The starting design was a helical minibinder of 93 residues, modelled with its second, third and fourth helices against a YjbQ family protein.

Target sequence: MKLFSGTFGVRTEAHIELVNVTPDVSRLVVKSGVREGIALVYSPHTTTALIINENESRLLSDLKGAIKDLVPWNKAYEHNLIDDNAPSHVVGAFLGGSVGLPIARGKIELGTWQSIFLVELDGPRSREIEVKIVGE

Starting binder sequence: SRKELFEKFAAKVRALAKEGKLDEAQEALVEYAMKIDELEDFINGTAMVLKAFWDEGKLSEEELKKFANTYGFNPNLEELKKQIDAVMEKIEQ

Structure prediction before any mutation:
């Protein structure tokens, strides 16, 4: 049983942004030498999320629109008394901060139309994403 | 040097693509990626494999799309072609 930990950085460029991090994760799976197992992709940032969806530009535009509609961004939130980003935290909580992926034959097992996205909710920021890999 | 490692890798991949040996080309990519542990080089190496197999035409569309998507390239063939060409142009500068 092998255990591997790696990180990668993402510089986001907009307030709300979806960044395809599949190549970052694939590189770390390759580096891990694990052929059969599980990868956990984890963001320690409470104003981000991780999702799996299709890498298609119109869909990404629609997802950004839906994120902006999930909560009223201009509502009076108590957290905004100290940080001015309560909606970012709320949406992040709804979407989730990690994804788990199978590893088979030394690569991540994604459906042909599945990509891994880091969802920026309070950018632009530098984000560091963690990948934990366990297997054989 | 980085250039020498890439050229050796590229030559190996072109030969494997002529024989349709994707699994062996994937192994070559892994070896290349381990020698230069950087995302840009991983992307460049992946693009080289995709280019070689695209040009030779020995893979089914399904095989090509799956390989592309696994390593972070778009499985839509029109978009994939654009991505491959853009990366290869940068490398050749």
């Amino acid at each position: 049983m092998k255990l591997f930990s790696g990180t990668f950085g993402v510089r986001t460029e907009a307030h709300i942004e979806l960044v395809n991090v599949t190549p970052d994760v694939s590189r770390l799976v390759v580096k891990s030498g694990v052929r059969e197992g599980i990868a956990l992709v984890y963001s320690p940032h409470t104003t981000t999320a991780l999702i799996i969806n299709e890498n298609e530009s119109r869909l990404l535009s629609d997802l950004k629109g839906a994120i902006k509609d999930l909560v009223p961004w201009n509502k009076a939130y108590e957290h905004n008394l100290i940080d001015d980003n309560a909606p970012s935290h709320v949406v992040g909580a709804f979407l989730g901060g990690s994804v788990g992926l199978p590893i088979a034959r030394g690569k991540i097992e994604l459906g042909t139309w599945q990509s891994i996205f880091l969802v920026e909710l309070d950018g632009p920021r530098s984000r560091e994403i963690e990948v934990k890999i366990v297997g054989e | 040097s980085r250039k020498e490692l890439f050229e050796k890798f590229a030559a190996k991949v072109r030969a494997l693509a002529k024989e349709g040996k994707l699994d062996e080309a994937q192994e070559a990519l892994v070896e290349y990626a381990m020698k230069i542990d950087e995302l840009e080089d991983f992307i460049n190496g992946t693009a080289m494999v995709l280019k070689a197999f695209w040009d030779e035409g020995k893979l089914s569309e399904e095989e090509l799309k799956k390989f592309a998507n696994t390593y972070g390239f778009n499985p839509n063939l029109e978009e994939l072609k654009k991505q491959i060409d853009a990366v290869m142009e940068k490398i050749e500068q």

Binder helices 2 and 3 lay along the target helix spanning Thr22 to Lys31, while helix 4 and the following loop reached the target loop running from Arg105 to Gln114. All structures, and whether each change raised or lowered binding, were computed and were not checked by experiment. Each mutant was compared with the parent, meaning the best design up to that point.

The first mutant had lysine in place of Asp37, glycine in place of Lys66, and phenylalanine in place of both Asn69 and Thr70. Asp37 had formed salt bridges with target Arg27 and Lys31, and Lys66 had grazed target Thr112. Asn69 had hydrogen-bonded to the target backbone at Gly111, Thr112 and Gln114, and Thr70 had met target Ser26 and Lys107. The combination was strongly disfavored by the calculation. No reliable bound arrangement emerged. Charge reversal and added bulk were plausible causes, but could not be separated.

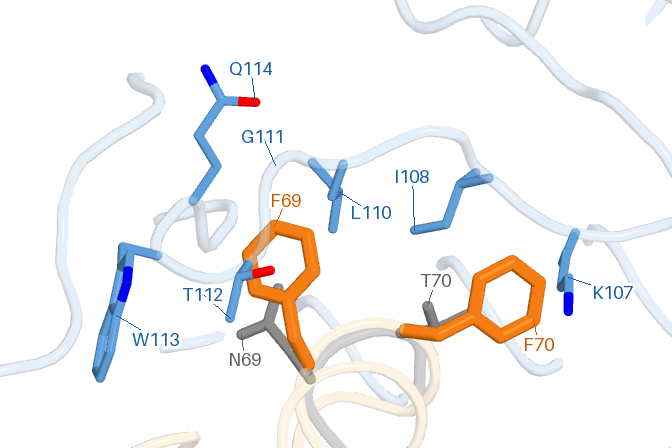
Phenylalanine in place of Asn69 and Thr70, laid onto the parent's pose near target Lys107 and Leu110 to Gln114, with old side chains gray, new ones orange and target residues blue. These views use one predicted model apiece and draw its polar contacts as dashes; some don't hold up in repeat predictions, and the text doesn't count them.

Tryptophan was tried in place of Tyr71, a helix 4 residue in glancing contact with target Pro23, Ser26, Val30 and Lys107. Predicted binding was weaker. The indole rested against target Val30 and Lys107, but binder Gln26 lost its hydrogen bond to Lys107 and other helix 2 contacts shifted, suggesting that the larger ring displaced its neighbours.

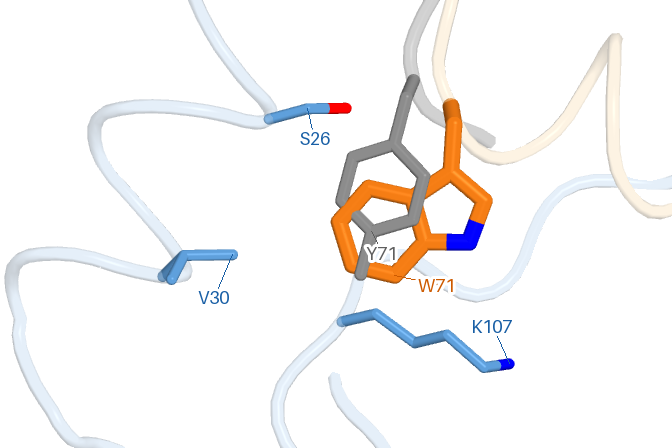
Tryptophan in place of Tyr71, with target Ser26, Val30 and Lys107.

Alanine alone was put in place of Asp37, the loop residue paired with target Arg27 and Lys31. This was predicted to be severely damaging. Again the binder could not be placed with confidence. A carboxylate suits two adjacent positive charges, and the starting pose probably depended on that pairing.

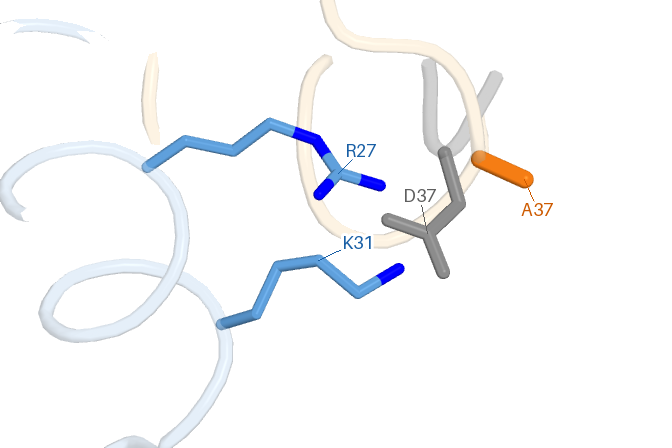
Alanine in place of Asp37, with target Arg27 and Lys31.

On helix 2, glutamate was introduced in place of Gln26, which had hydrogen-bonded to target Lys107. The predicted effect was large and positive, and this mutant became the parent. Glu26 lay against Lys107 and formed a salt bridge with it, although binder Met34 lost contact with target Lys31. As glutamate and glutamine are nearly the same shape, the gain most likely came from charge complementarity.

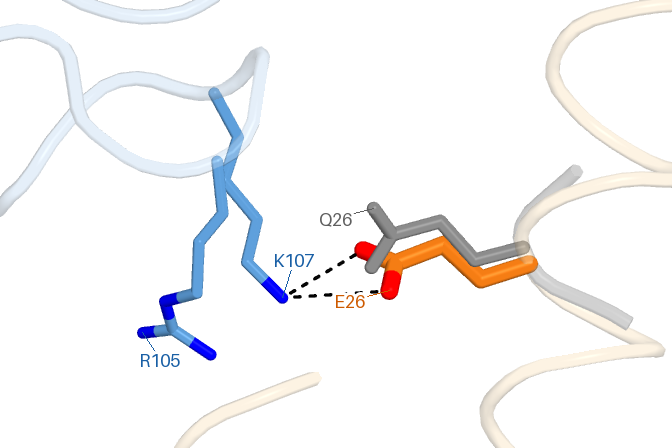
Glutamate in place of Gln26, with target Arg105 and Lys107.

One turn along, phenylalanine was placed where binder Val30 had touched the target's own Val30. The substitution was predicted to be advantageous and was carried forward. The ring kept that contact and reached target Gly106, presumably covering surface that valine was too short to fill. Binder Glu27 gained a salt bridge with target Arg35, and binder Met34 and Ile36 engaged target Lys31, while Asp37 gave up its salt bridge with target Arg27.

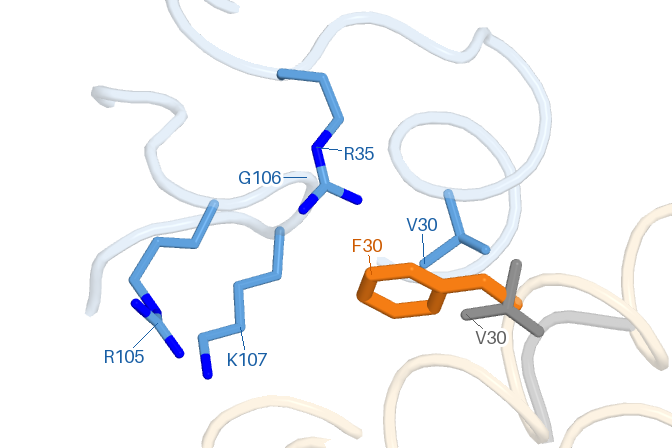
Phenylalanine in place of binder Val30, with target Val30, Arg35 and Arg105 to Lys107.

Another mutant carried methionine in place of Leu64, a helix 4 residue with no persistent contact with the target. Predicted binding was essentially unchanged, and the parent was kept. Methionine also stayed clear of the target, as expected for a conservative hydrophobic exchange outside the interface.

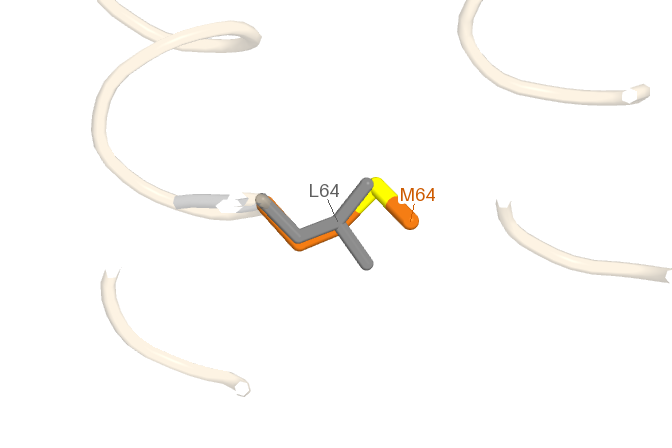
Methionine in place of Leu64, with no target residue near enough to show.

In helix 5, threonine was tested in place of Val87, which likewise lay away from the target. It was predicted to be harmless but no help, and was not retained. Threonine, similar to valine in size and branching, made no lasting target contact either.

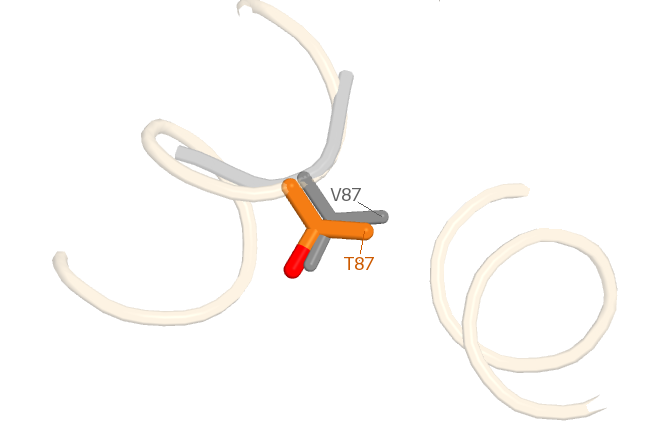
Threonine in place of Val87, with no target residue in range.

Serine in place of Asn74 altered a loop residue that had hydrogen-bonded to the backbone of target Asn55. The change was predicted to be tolerated, with no gain, so the parent stood. The shorter side chain lost that bond and formed no other, implying that this peripheral contact contributed little.

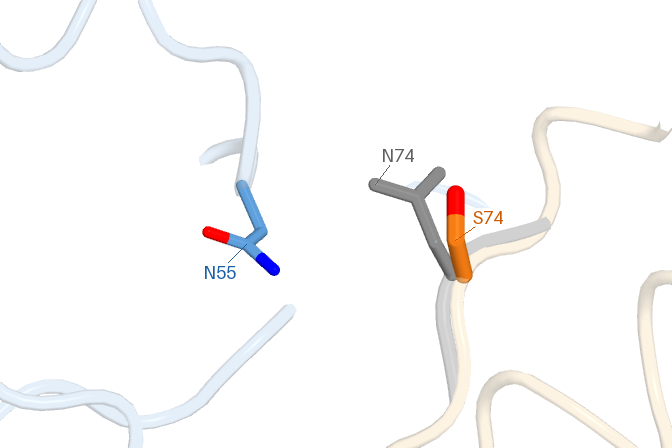
Serine in place of Asn74, with target Asn55.

Isoleucine was then put in place of Ala33, a helix 2 residue whose backbone had hydrogen-bonded to target Lys31. The calculation disfavored it. Isoleucine pressed against target Val30 and Lys31, but the backbone bonds from binder positions 33 and 36 to Lys31 disappeared. A larger side chain probably hindered the close approach that those bonds required.

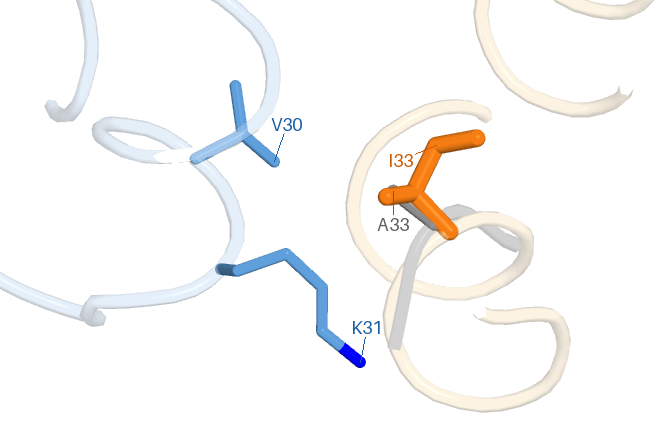
Isoleucine in place of Ala33, with target Val30 and Lys31.

Valine was examined in place of Tyr71, which in this parent leaned on target Lys107. Predicted binding was much weaker. Valine only brushed target Pro23 and Ser26, and binder Phe30, Met34 and Ile36 each lost a contact. Together with the tryptophan result, this suggested a space that tyrosine fitted, valine underfilled and tryptophan crowded.

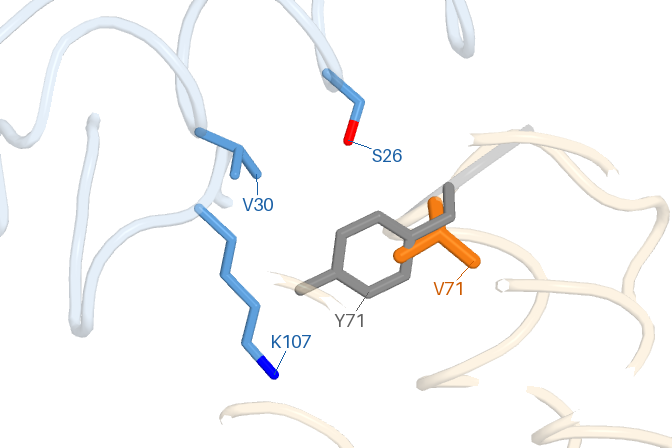
Valine in place of Tyr71, with target Ser26, Val30 and Lys107.

On helix 3, leucine was put in place of Phe42, whose ring had covered target Ser26, Arg27 and Val30. This was predicted to be very harmful. Leucine retained the first two contacts but fell short of Val30, and binder Met34 and Ile36 let go of target Lys31. Hydrophobic character alone seemed insufficient without the reach of the aromatic ring.

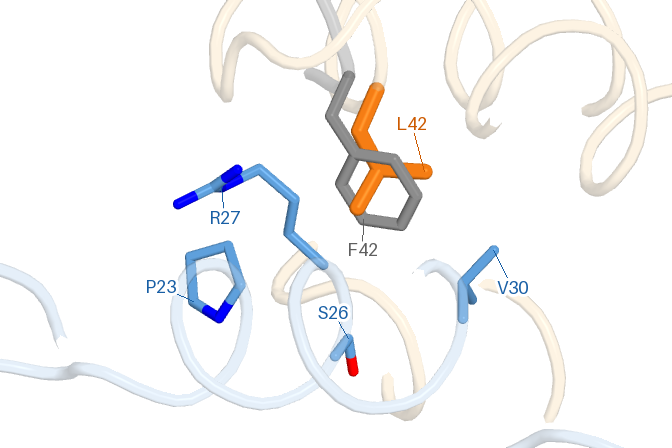
Leucine in place of Phe42, with target Pro23, Ser26, Arg27 and Val30.

Aspartate in place of Ala33 brought a negative charge to the position whose backbone had bonded to target Lys31. The predicted effect was strongly negative. Asp33 did form a salt bridge with target Arg27, but binder Glu27 lost target Arg35, Phe30 lost target Gly106, and Met34 lost target Lys31. As with isoleucine, anything larger than alanine appeared to unseat helix 2, and a new ion pair did not compensate.

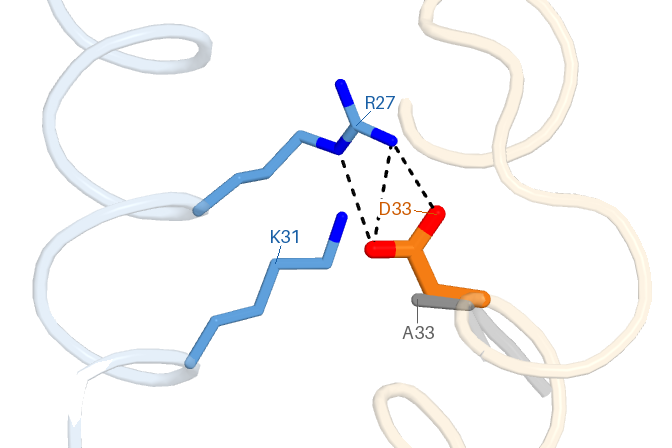
Aspartate in place of Ala33, with the parent laid onto the new pose beside target Arg27 and Lys31.

Valine was introduced in place of Gly72, in the loop after helix 4, which had skimmed target Asn20, Thr22 and Pro23. The mutant was heavily disfavored by the calculation. Valine met Pro23, and binder Asn74 lost its bond to target Asn55. That bond had seemed dispensable, so crowding or strain in a turn suited to glycine was the likelier cause.

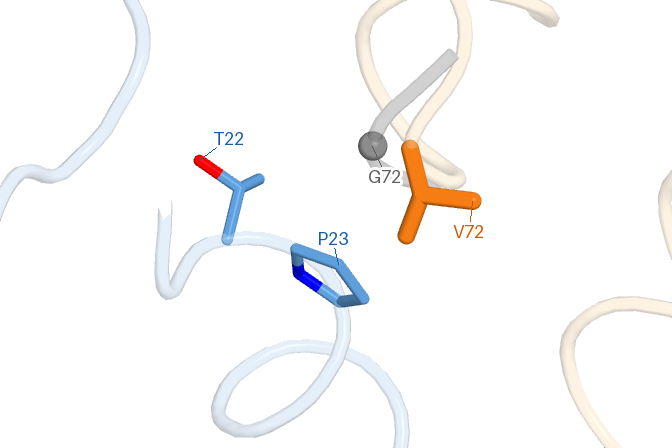
Valine in place of Gly72, with target Thr22 and Pro23.

One mutant combined alanine in place of Asp23, methionine in place of Phe30, valine in place of Phe42 and arginine in place of Lys65. Asp23 had paired with target Arg105, both phenylalanines had rested on target Val30 and nearby residues, and Lys65 had grazed target Thr112. The set was predicted to be highly damaging. Met30 touched target Val30, Gly106 and Lys107, and Arg65 reached target Thr112 and Trp113, but the Arg105 salt bridge vanished and Val42 kept only target Arg27. Shrinking position 42 probably contributed, given the leucine result, though its share was unknown.

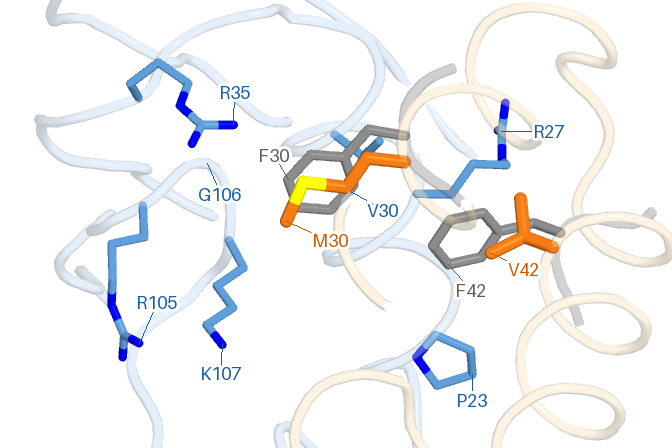
Methionine in place of Phe30 and valine in place of Phe42, with target Pro23, Arg27, Val30, Arg35 and Arg105 to Lys107.

Another combined glutamine in place of Lys66, serine in place of Asn69, glutamate in place of Gln83 and valine in place of Ile91. Lys66 had lightly touched target Leu110 and Thr112, Asn69 had bonded to the target backbone at Gly111, Thr112 and Gln114, and the other two lay on helix 5, off the interface. Predicted binding was stronger, and all four passed into the new parent. Gln66 hydrogen-bonded to target Thr112 and the Leu110 backbone, while Ser69 stayed against Thr112 and bonded to its backbone. Binder Ile43 also reached target Pro23. Neutral polar groups plausibly suited this loop's exposed backbone, but this mutant alone could not assign the credit.

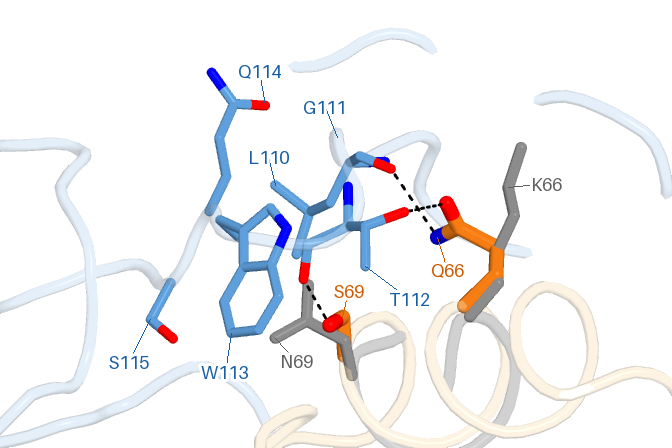
Serine in place of Asn69 and glutamine in place of Lys66, with target Leu110 to Ser115.

Asparagine was next restored in place of Ser69, which had been bonded to target Thr112. The reversion was predicted to be harmful. Asparagine recovered its bonds to the target loop, yet binder Asp23 lost target Arg105, and Ala33 and Ile36 lost target Lys31. Serine therefore mattered in this background, perhaps because its smaller size let the whole binder settle better.

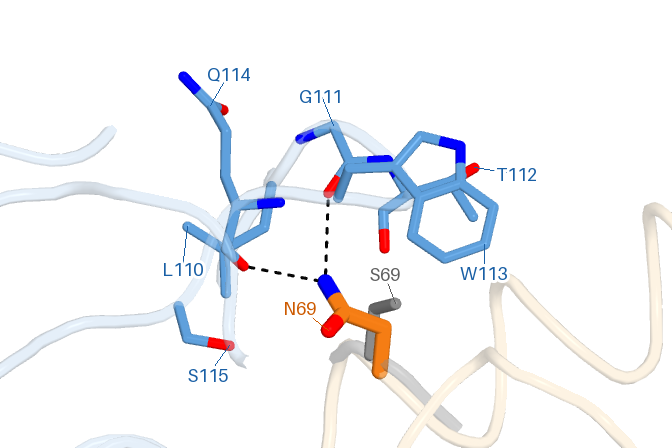
Asparagine in place of Ser69, with target Leu110 to Ser115.

Valine in place of Gly72, still skirting target Asn20, Thr22 and Pro23, was also tested in this parent. The predicted effect was again large and negative. Valine contacted Pro23, while binder Ala33, Met34 and Ile36 all parted from target Lys31, consistent with added bulk in the turn shifting the binder.

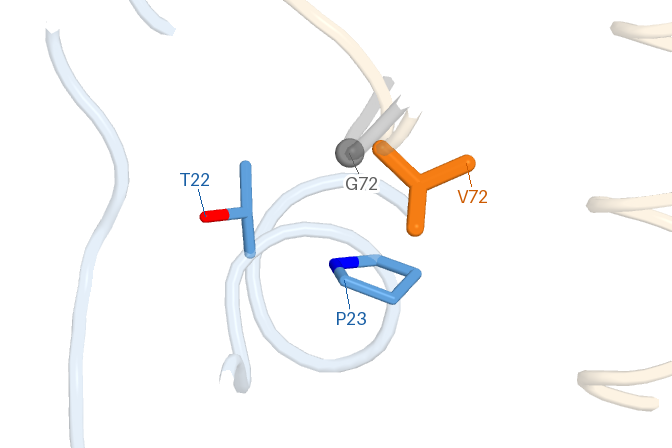
Valine in place of Gly72 in the newer parent, with target Thr22 and Pro23.

A further mutant had glutamine in place of Glu26, valine in place of Phe30, lysine in place of Gln66 and asparagine in place of Ser69. The replaced residues had engaged target Lys107, Val30, Gly106, Leu110 and Thr112. Predicted binding was far weaker. Asn69 regained its backbone bonds, but the Lys107 salt bridge, the Gly106 contact and the hydrogen bonds from position 66 were gone. These four were the starting residues, so the two helix 5 substitutions that remained apparently could not sustain the improvement.

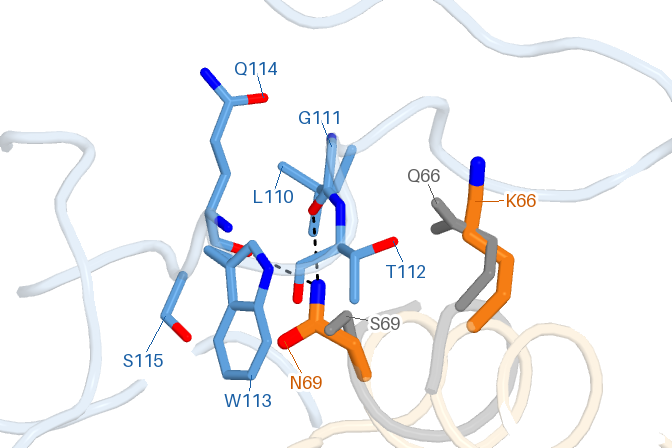
Asparagine in place of Ser69 and lysine in place of Gln66, with target Leu110 to Ser115.

The best design overall thus carried Glu26, Phe30, Gln66, Ser69, Glu83 and Val91. Its interface was modelled with confidence, and its predicted binding was far stronger than that of the starting design.

Final binder sequence: SRKELFEKFAAKVRALAKEGKLDEAEEALFEYAMKIDELEDFINGTAMVLKAFWDEGKLSEEELKQFASTYGFNPNLEELKKEIDAVMEKVEQ

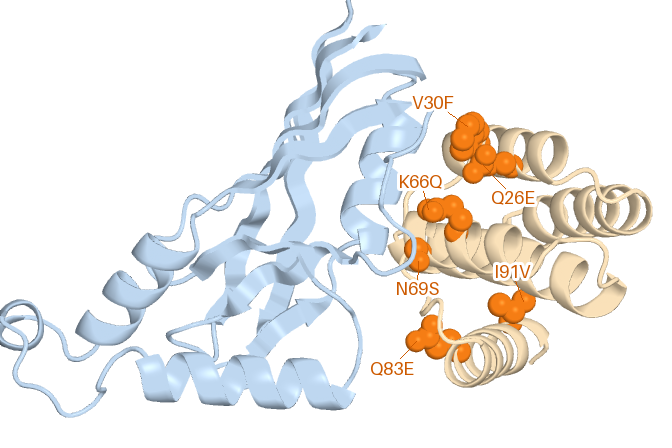
The final complex, with the target pale blue, the binder pale orange and side chains that differ from the start as orange spheres.

Taken together, the predictions favored a binder that met the target's basic residues with acidic ones, most clearly Glu26 opposite target Lys107, with Asp23 and Glu27 facing target Arg105 and Arg35. Binder Asp37 was needed in the starting pose, although its bridge to target Arg27 was absent from the best design. Around target Ser26 and Val30, the calculations favored phenylalanine at binder positions 30 and 42 and tyrosine at 71. Against the target loop at Thr112, they favored a small polar serine at 69, accompanied by a glutamine at 66 that was never tested alone. They disfavored enlarging Ala33 or Gly72, shrinking Phe42, and making Tyr71 either larger or smaller. An added local contact was repeatedly predicted to be a poor trade when it cost helix 2 and its adjoining loop their hold on target Lys31.